Student: What is the target?

Tutor: It is a Pseudomonas protein of the peptidase inhibitor I78 family, possibly just one domain of it. The site is mainly an exposed loop, with the neighboring strand and part of a helix.

Student: The binder is a nanobody, and both chains are numbered sequentially, without antibody numbering.

Target: MSIDLQQHLDTAKQYVGQQYSEELRAELANKTGLAVRPRGIGYIMTRDYNPARINLLVENEIITHVTMGN

Starting binder: QVQLQESGGGLVQAGGSLRLSCTTSGLLSNISEISWFRQAPGEEREFVGAIEWSGGGTDYADSVKGRFTISRDNAKNTFYLQMNSLKTEDTAVYYCAASRPRGGSPYRADTYWGQGTQVTVSS

Modelled complex:
């Protein structure tokens, strides 16, 4: 993973523990310049390939993890 | 509303194969995908794989890639999970789920669940 992608992942990790919202997703996308999507039950699980996408894993409306890719 | 019914679970020896079915009925408009999840006792439901309703594109959890295949019967609204090279770690209740995108909120979906079918893999 490139240094730039790792920095963006580290930025996204600051959101862990916050309540997921579209406003928060858009804010993170704007800060990083990367696509950002939620993942989990209650969210669409698409199969497009994007290795630089930030995934916000959401459980009970709370962001629990962040990952990159897919 | 959309209804889902899983079938085909049972007891199988490690290294064996099993095919699960998910029959969908009721309100089927605007469903975006059918997915499979599994849940072992004391654990949260784990994503297994998914298939797009229209495009047939599939995706799988790393733990099952190469062993599990999701397909659809084109003549019916029935989806299959073919499980090969089964391991004891695959023991779980398997659920199929349908996702319908929720308008007015990007990325959100309403998720509809079947009742589940037990798969037990013995060594």
């Amino acid at each position: 993973m490139s240094i730039d992608l790792q920095q963006h992942l580290d930025t996204a990790k600051q959101y862990v523990g916050q309540q997921y919202s579209e406003e928060l997703r858009a804010e993170l996308a704007n800060k990083t310049g990367l696509a950002v999507r939620p993942r989990g039950i209650g969210y669409i699980m698409t199969r497009d390939y994007n290795p630089a996408r930030i995934n916000l894993l959401v459980e009970n409306e709370i962001i629990t993890h962040v990952t990159m890719g897919n | 509303q959309v209804q889902l019914q899983e079938s085909g679970g049972g007891l199988v020896q490690a290294g064996g194969s099993l095919r699960l079915s998910c029959t969908t009925s009721g309100l089927l408009s605007n469903i975006s995908e059918i997915s499979w999840f599994r849940q072992a006792p004391g654990e949260e439901r784990e994503f297994v794989g998914a298939i797009e309703w229209s495009g047939g594109g599939t995706d799988y959890a790393d733990s099952v890639k190469g062993r599990f295949t999701i397909s659809r019967d084109n003549a019916k609204n029935t989806f299959y999970l073919q499980m090969n090279s089964l391991k004891t770690e695959d023991t779980a209740v398997y659920y199929c789920a349908a996702s319908r995108p929720r308008g007015g909120s990007p990325y959100r979906a309403d998720t509809y669940w079947g009742q589940g079918t037990q798969v037990t893999v013995s060594s």

Tutor: All structures and outcomes here are computed, and none is backed by experiment. Each design is compared with its parent, the best design so far.

Student: What do P106R and A109D in CDR3 do?

Tutor: They bring a large predicted loss. In the parent, binder Pro106 rests against target Glu22, and binder Ala109 shares a backbone hydrogen bond with target Gly42. The mutant cannot be placed reliably, so its contacts are unknown, and either mutation could be responsible.

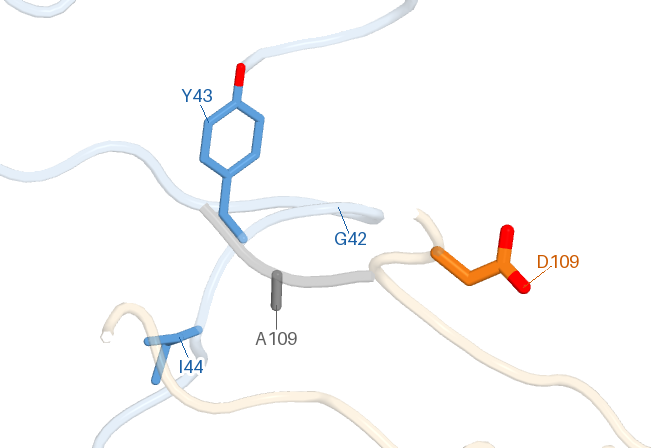
A109D overlaid on the parent's pose near target Gly42, Tyr43 and Ile44, with the old side chain gray, the new one orange and target residues blue. Here and below, any dashes link polar atoms that lie close in one sampled model; the discussion ignores those that don't recur across predictions.

Student: And A50M in CDR2 with Y107T in CDR3?

Tutor: Computed binding goes down. Binder Ala50 only grazes target Arg47, but Tyr107 lies against target Arg25, Arg37 and Pro38, and its backbone bonds to target Ile44. Threonine probably covers less of that surface, though the mutant's position is uncertain.

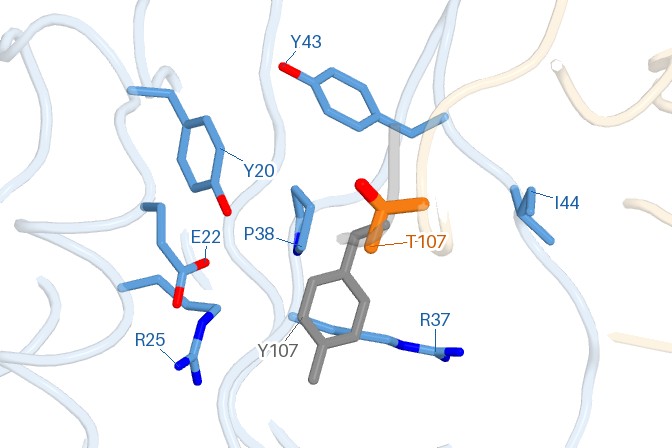
Y107T near target Arg25, Arg37, Pro38 and Ile44.

Student: What about Y107H with its CDR3 neighbor R108N?

Tutor: The pair is expected to reduce affinity sharply, and no dependable pose emerges. Binder Arg108 normally lies against target Tyr43, hydrogen-bonds to it and forms a salt bridge with target Glu61. Asparagine lacks that reach and charge, while histidine shrinks the ring next door.

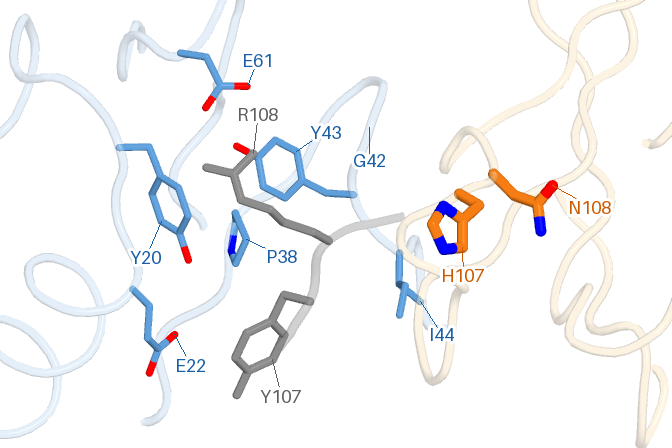
Y107H and R108N overlaid on the parent's pose near target Pro38, Tyr43 and Glu61.

Student: How does R108M fare alone?

Tutor: It gives a large predicted loss, again without a settled pose. Methionine is long and flexible but cannot form a salt bridge, which suggests that the arginine's charged, hydrogen-bonding tip matters.

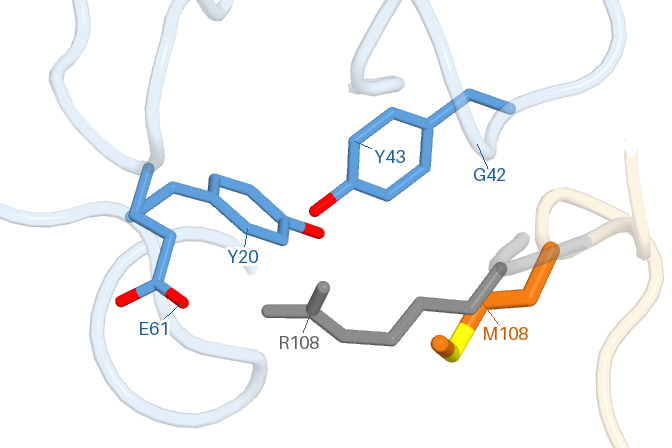
R108M near target Tyr43 and Glu61.

Student: And R108F, with I51L in CDR2?

Tutor: Computed binding falls steeply, and the placement is unreliable. Binder Ile51 has no lasting target contact. Phenylalanine might stack with target Tyr43, but it offers no charge to target Glu61.

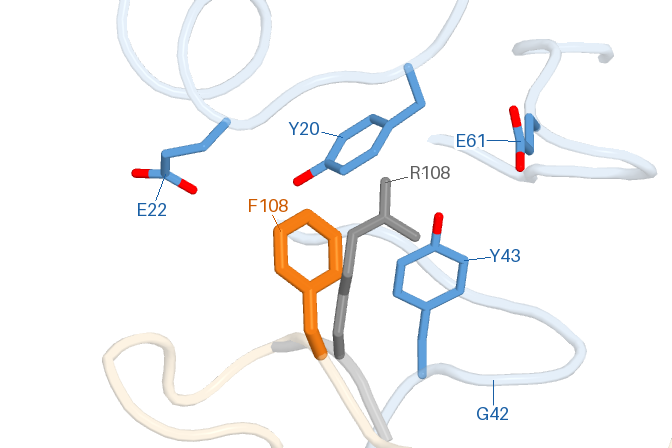
R108F near target Tyr43 and Glu61.

Student: What happens with Y107V and R108L?

Tutor: A large loss is predicted. No clear pose is available, but these hydrocarbon side chains remove both the ring beside target Pro38 and the charge beside target Glu61.

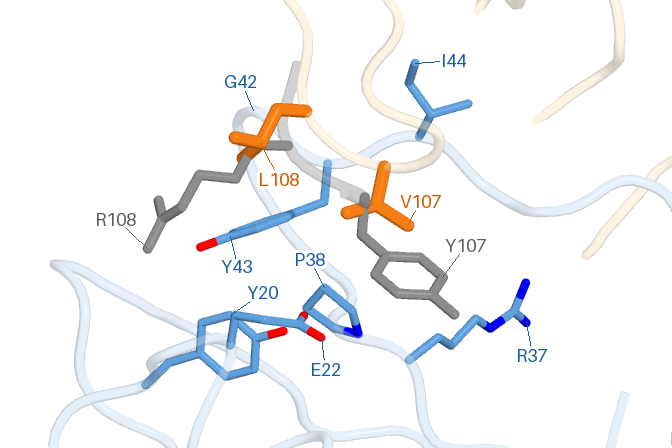
Y107V and R108L near target Arg37, Pro38 and Tyr43.

Student: And Y107V with P101V, also in CDR3?

Tutor: That is expected to reduce affinity, with the binding mode unresolved. Binder Pro101 touches target Ile44 in the parent. Valine there may loosen CDR3, but its effect cannot be separated from losing the tyrosine.

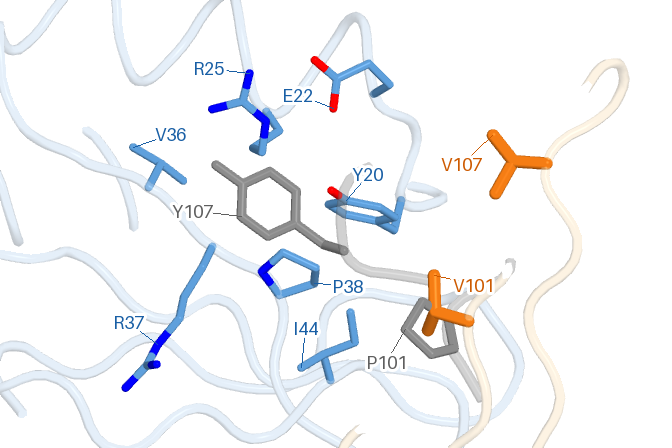
Y107V and P101V overlaid on the parent's pose near target Arg25, Pro38 and Ile44.

Student: How about T58Q in CDR2 with Y107L?

Tutor: Computed binding goes down, and the pose is doubtful. Binder Thr58 only brushes target Arg47, so the tyrosine is the likelier cause. Leucine is hydrophobic but has no flat face to lay against the target's arginines and proline.

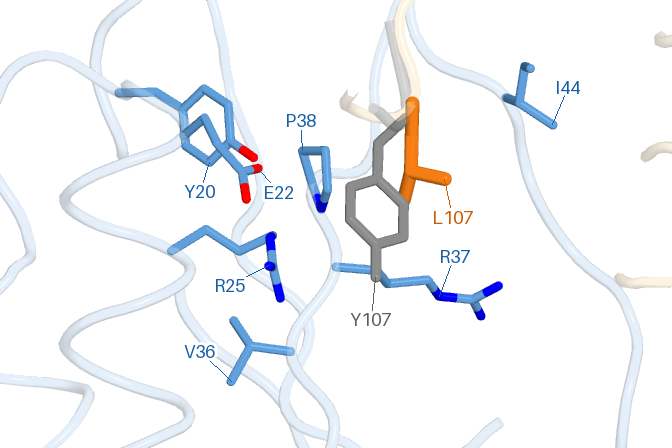
Y107L near target Arg25, Arg37 and Pro38.

Student: What do E52D in CDR2 and Y107Q give?

Tutor: The result is a large predicted loss, with no trustworthy pose. Binder Glu52 lies against target Arg47, and aspartate shortens its reach, while glutamine removes the ring at binder position 107. Both may contribute.

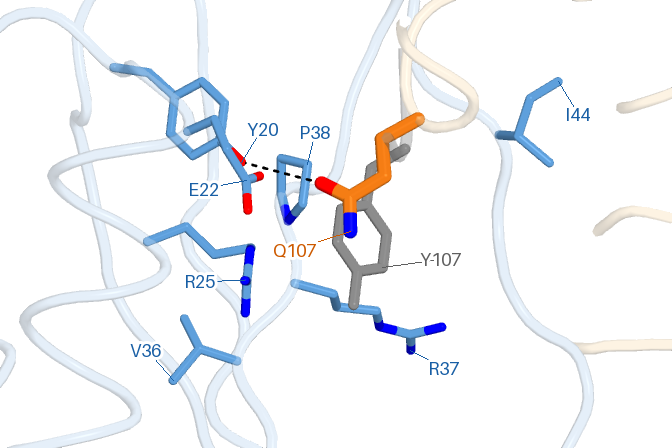
Y107Q near target Arg25, Arg37 and Pro38.

Student: And P106H by itself?

Tutor: It is expected to reduce affinity, and its placement is unclear. Proline meets target Glu22 and restricts the binder's backbone. Since the design with arginine here also loses, loop shape may matter more than offering that glutamate a polar partner.

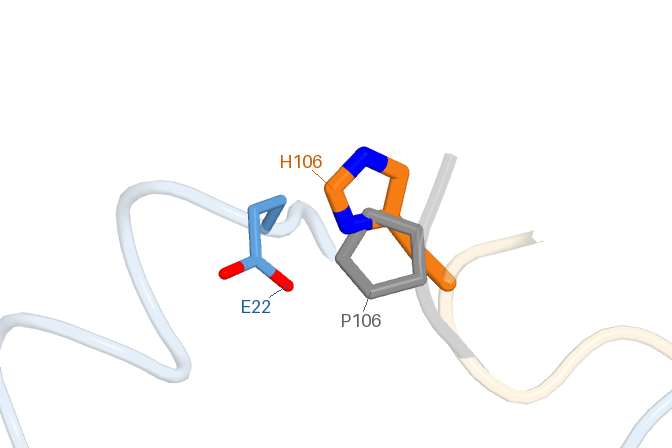
P106H near target Glu22.

Student: What about Y107H with A109G?

Tutor: Computed binding drops sharply, leaving no convincing pose. Glycine could still bond to the backbone of target Gly42, but its flexibility, together with the smaller ring, may unsettle this stretch of CDR3.

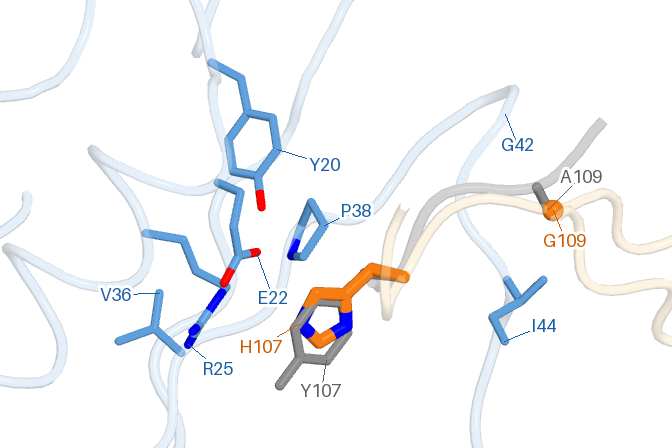
Y107H and A109G near target Arg25, Pro38, Gly42 and Ile44.

Student: And D59W in CDR2 with R108L?

Tutor: This is a predicted loss, with unknown new contacts. In the parent, binder Asp59 touches target Arg47 and hydrogen-bonds to target Asn70. Tryptophan removes an acid near basic target residues, but losing binder Arg108 could be explanation enough.

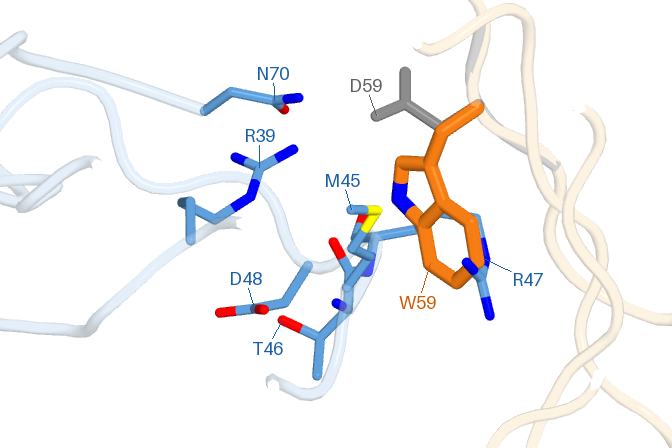
D59W overlaid on the parent's pose near target Arg39, Arg47 and Asn70.

Student: What does E33D in CDR1 do?

Tutor: Computed binding goes up, making this the new parent. Like glutamate, the binder's aspartate touches target Met45 and hydrogen-bonds to its backbone, and it adds contact with target Thr46. Its salt bridge to target Arg47 goes, as does binder Asp59's contact there. The shorter side chain may fit the loop better, though the contacts alone do not explain the gain.

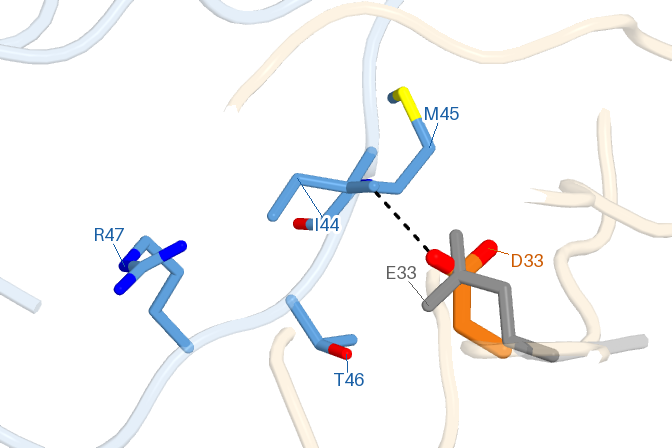
E33D near target Met45, Thr46 and Arg47.

Student: How does S99F in CDR3 fare?

Tutor: It is expected to reduce affinity. Binder Ser99 only skims target Tyr43, Ile44 and Met45. Phenylalanine presses against Met45, and binder Glu52 gains hydrogen bonds to the backbone of target Arg47 and Asp48. Those added contacts do not account for a loss, but the rigid ring may fit awkwardly.

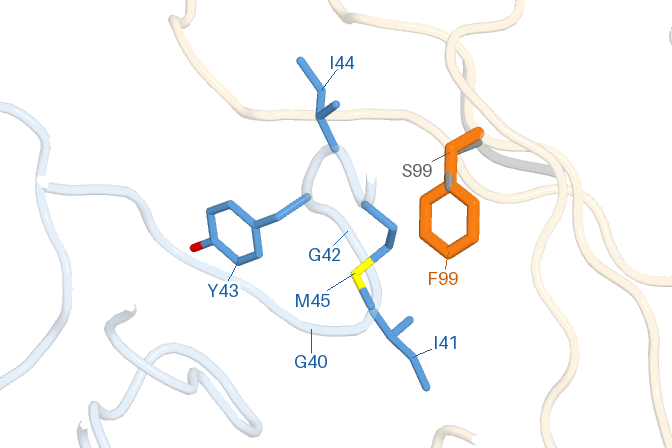
S99F near target Tyr43, Ile44 and Met45.

Student: And G57W in CDR2 with S99L?

Tutor: They give a predicted gain and are carried forward. Binder Gly57 had no stable contact, whereas tryptophan lies across target Arg47 and Asp48, and leucine meets target Ile44. A broad ring suits arginine's flat end, and leucine suits a hydrophobic neighbor, but neither mutation can take sole credit.

Binder Asp33 also regains the salt bridge to target Arg47 and trades target Thr46 for Ile44, while binder Ser32's backbone bonds to Arg47. Binder Phe47 and Ala109 lose their packing with target Met45 and Tyr43, respectively.

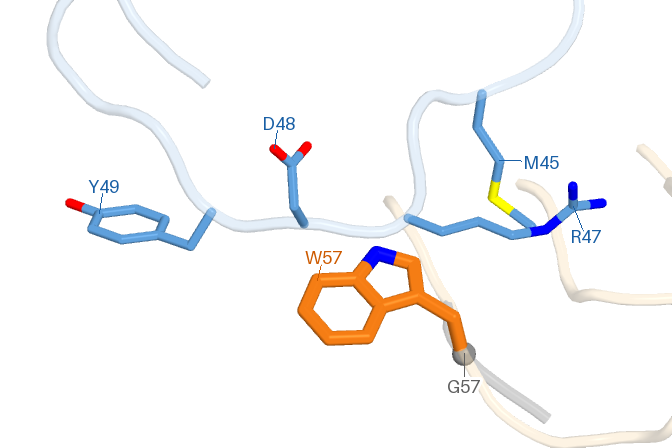
G57W near target Arg47 and Asp48, with the old binder overlaid on the new pose.

Student: What about E52T in CDR2 with S105G in CDR3?

Tutor: The pair is expected to enhance affinity and becomes the parent. Threonine keeps the glutamate's contacts with target Met45 and Arg47 but gives up its salt bridge to Arg47. Binder Ser32 adds another hydrogen bond to that arginine, while binder Ala50 leaves target Met45. Glycine just reaches target Glu22, which serine did not. A compact threonine or an easier CDR3 turn could explain the gain.

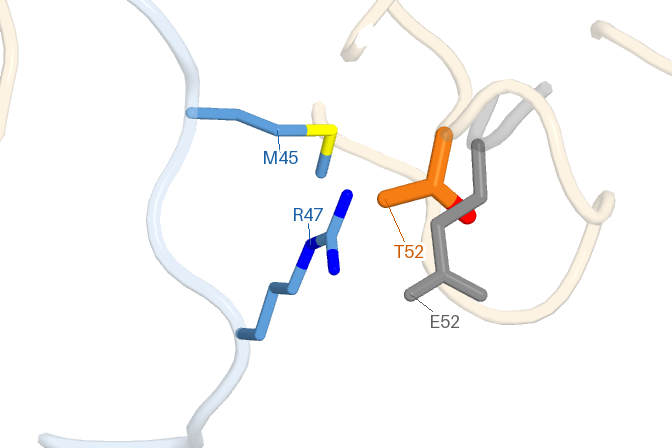
E52T near target Met45 and Arg47.

Student: And D59H with G105S?

Tutor: Computed binding goes down sharply. In this parent, binder Asp59 forms salt bridges with target Arg37 and Arg39, whereas histidine only grazes Arg39. The restored serine loses the light touch on target Glu22, and binder Ser32, Asp33 and Thr52 each lose an interaction. Removing the acid from two arginines is the likelier cause, though it is not isolated.

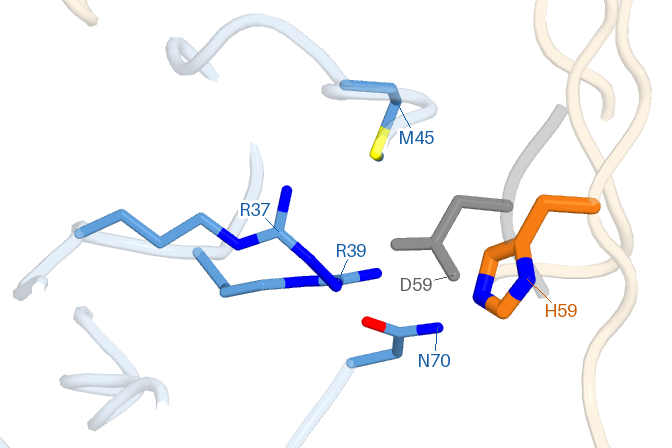
D59H near target Arg37 and Arg39.

Student: What do G104L and Y107N in CDR3 give?

Tutor: A loss is predicted. Asparagine keeps the backbone bond to target Ile44 and rests against it, but loses target Arg25, Arg37 and Pro38. Leucine loses glycine's faint contact with target Glu22. Binder framework residues Phe37, Phe47 and Lys65 gain contacts, apparently without making up for the missing ring.

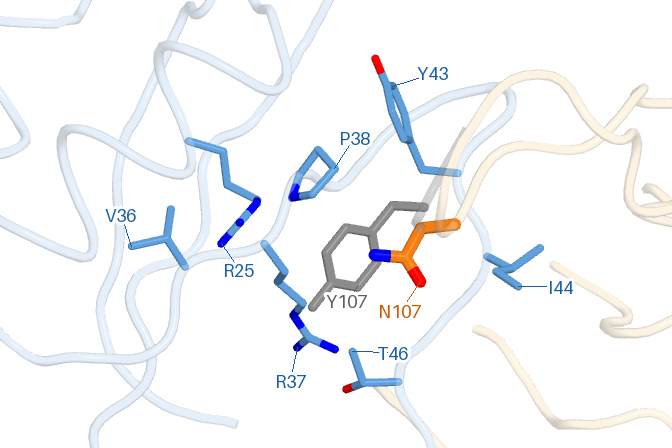
Y107N near target Arg25, Arg37, Pro38 and Ile44.

Student: And G104R with D110S, both in CDR3?

Tutor: Computed binding is essentially unchanged, so the parent stays. Arginine replaces the faint contact with target Glu22 with a salt bridge to target Glu23, and neither residue at binder position 110 engages the target. A salt bridge at the rim may add little because water competes for both charges.

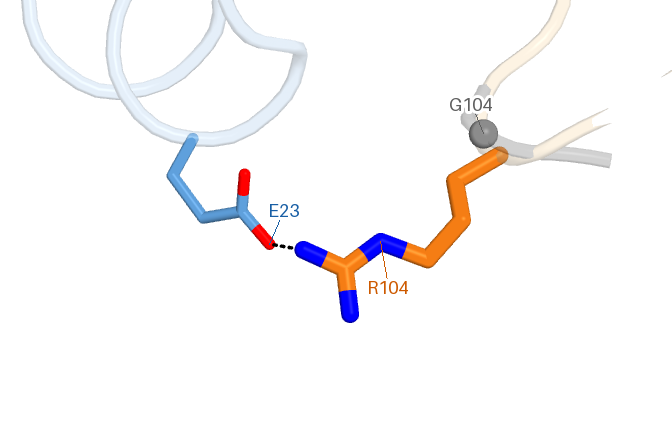
G104R near target Glu23.

Student: Which design is best overall?

Tutor: The one carrying E33D, E52T, G57W, S99L and S105G. It shows a large predicted gain over the start, and its interface is modelled with confidence.

Final binder: QVQLQESGGGLVQAGGSLRLSCTTSGLLSNISDISWFRQAPGEEREFVGAITWSGGWTDYADSVKGRFTISRDNAKNTFYLQMNSLKTEDTAVYYCAALRPRGGGPYRADTYWGQGTQVTVSS

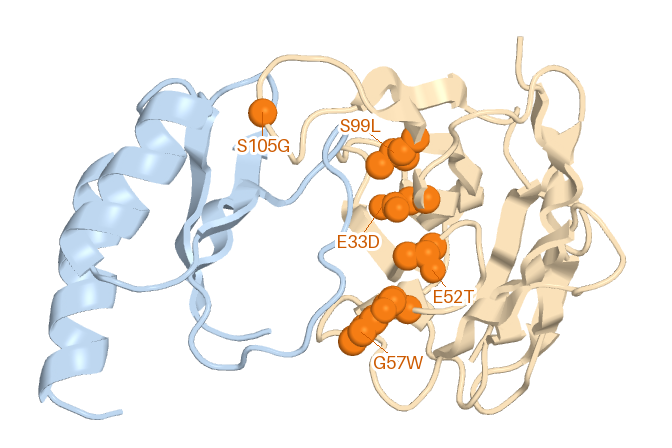
The final complex, with the target pale blue, the binder pale orange and side chains that differ from the start as orange spheres.

Student: So what does this target want from a binder?

Tutor: The predictions favor a CDR3 that follows the target's loop, with binder Tyr107 and Ala109 bonding backbone to backbone with target Ile44 and Gly42, and binder Thr111 also bonding to Gly42. They favor proline at binder position 106, tyrosine at 107 across target Arg25, Arg37 and Pro38, and arginine at 108 for target Tyr43 and Glu61. Binder Phe37 and Trp113 cover target Ile41.

Around that core, the favored binder has a short acid at 33 for the backbone of target Met45, and an acid at 59 for target Arg37 and Arg39. Its Ser32, Thr52 and Trp57 surround target Arg47, and its Leu99 meets target Ile44, although the mutations at 52, 57, 99 and 105 only appear in pairs.

The predictions argue against replacing binder Pro106 or Arg108, and against phenylalanine at 99. Every design lacking binder Tyr107 or Asp59 also loses, though always alongside a second mutation. An extra contact or salt bridge does not by itself raise computed affinity.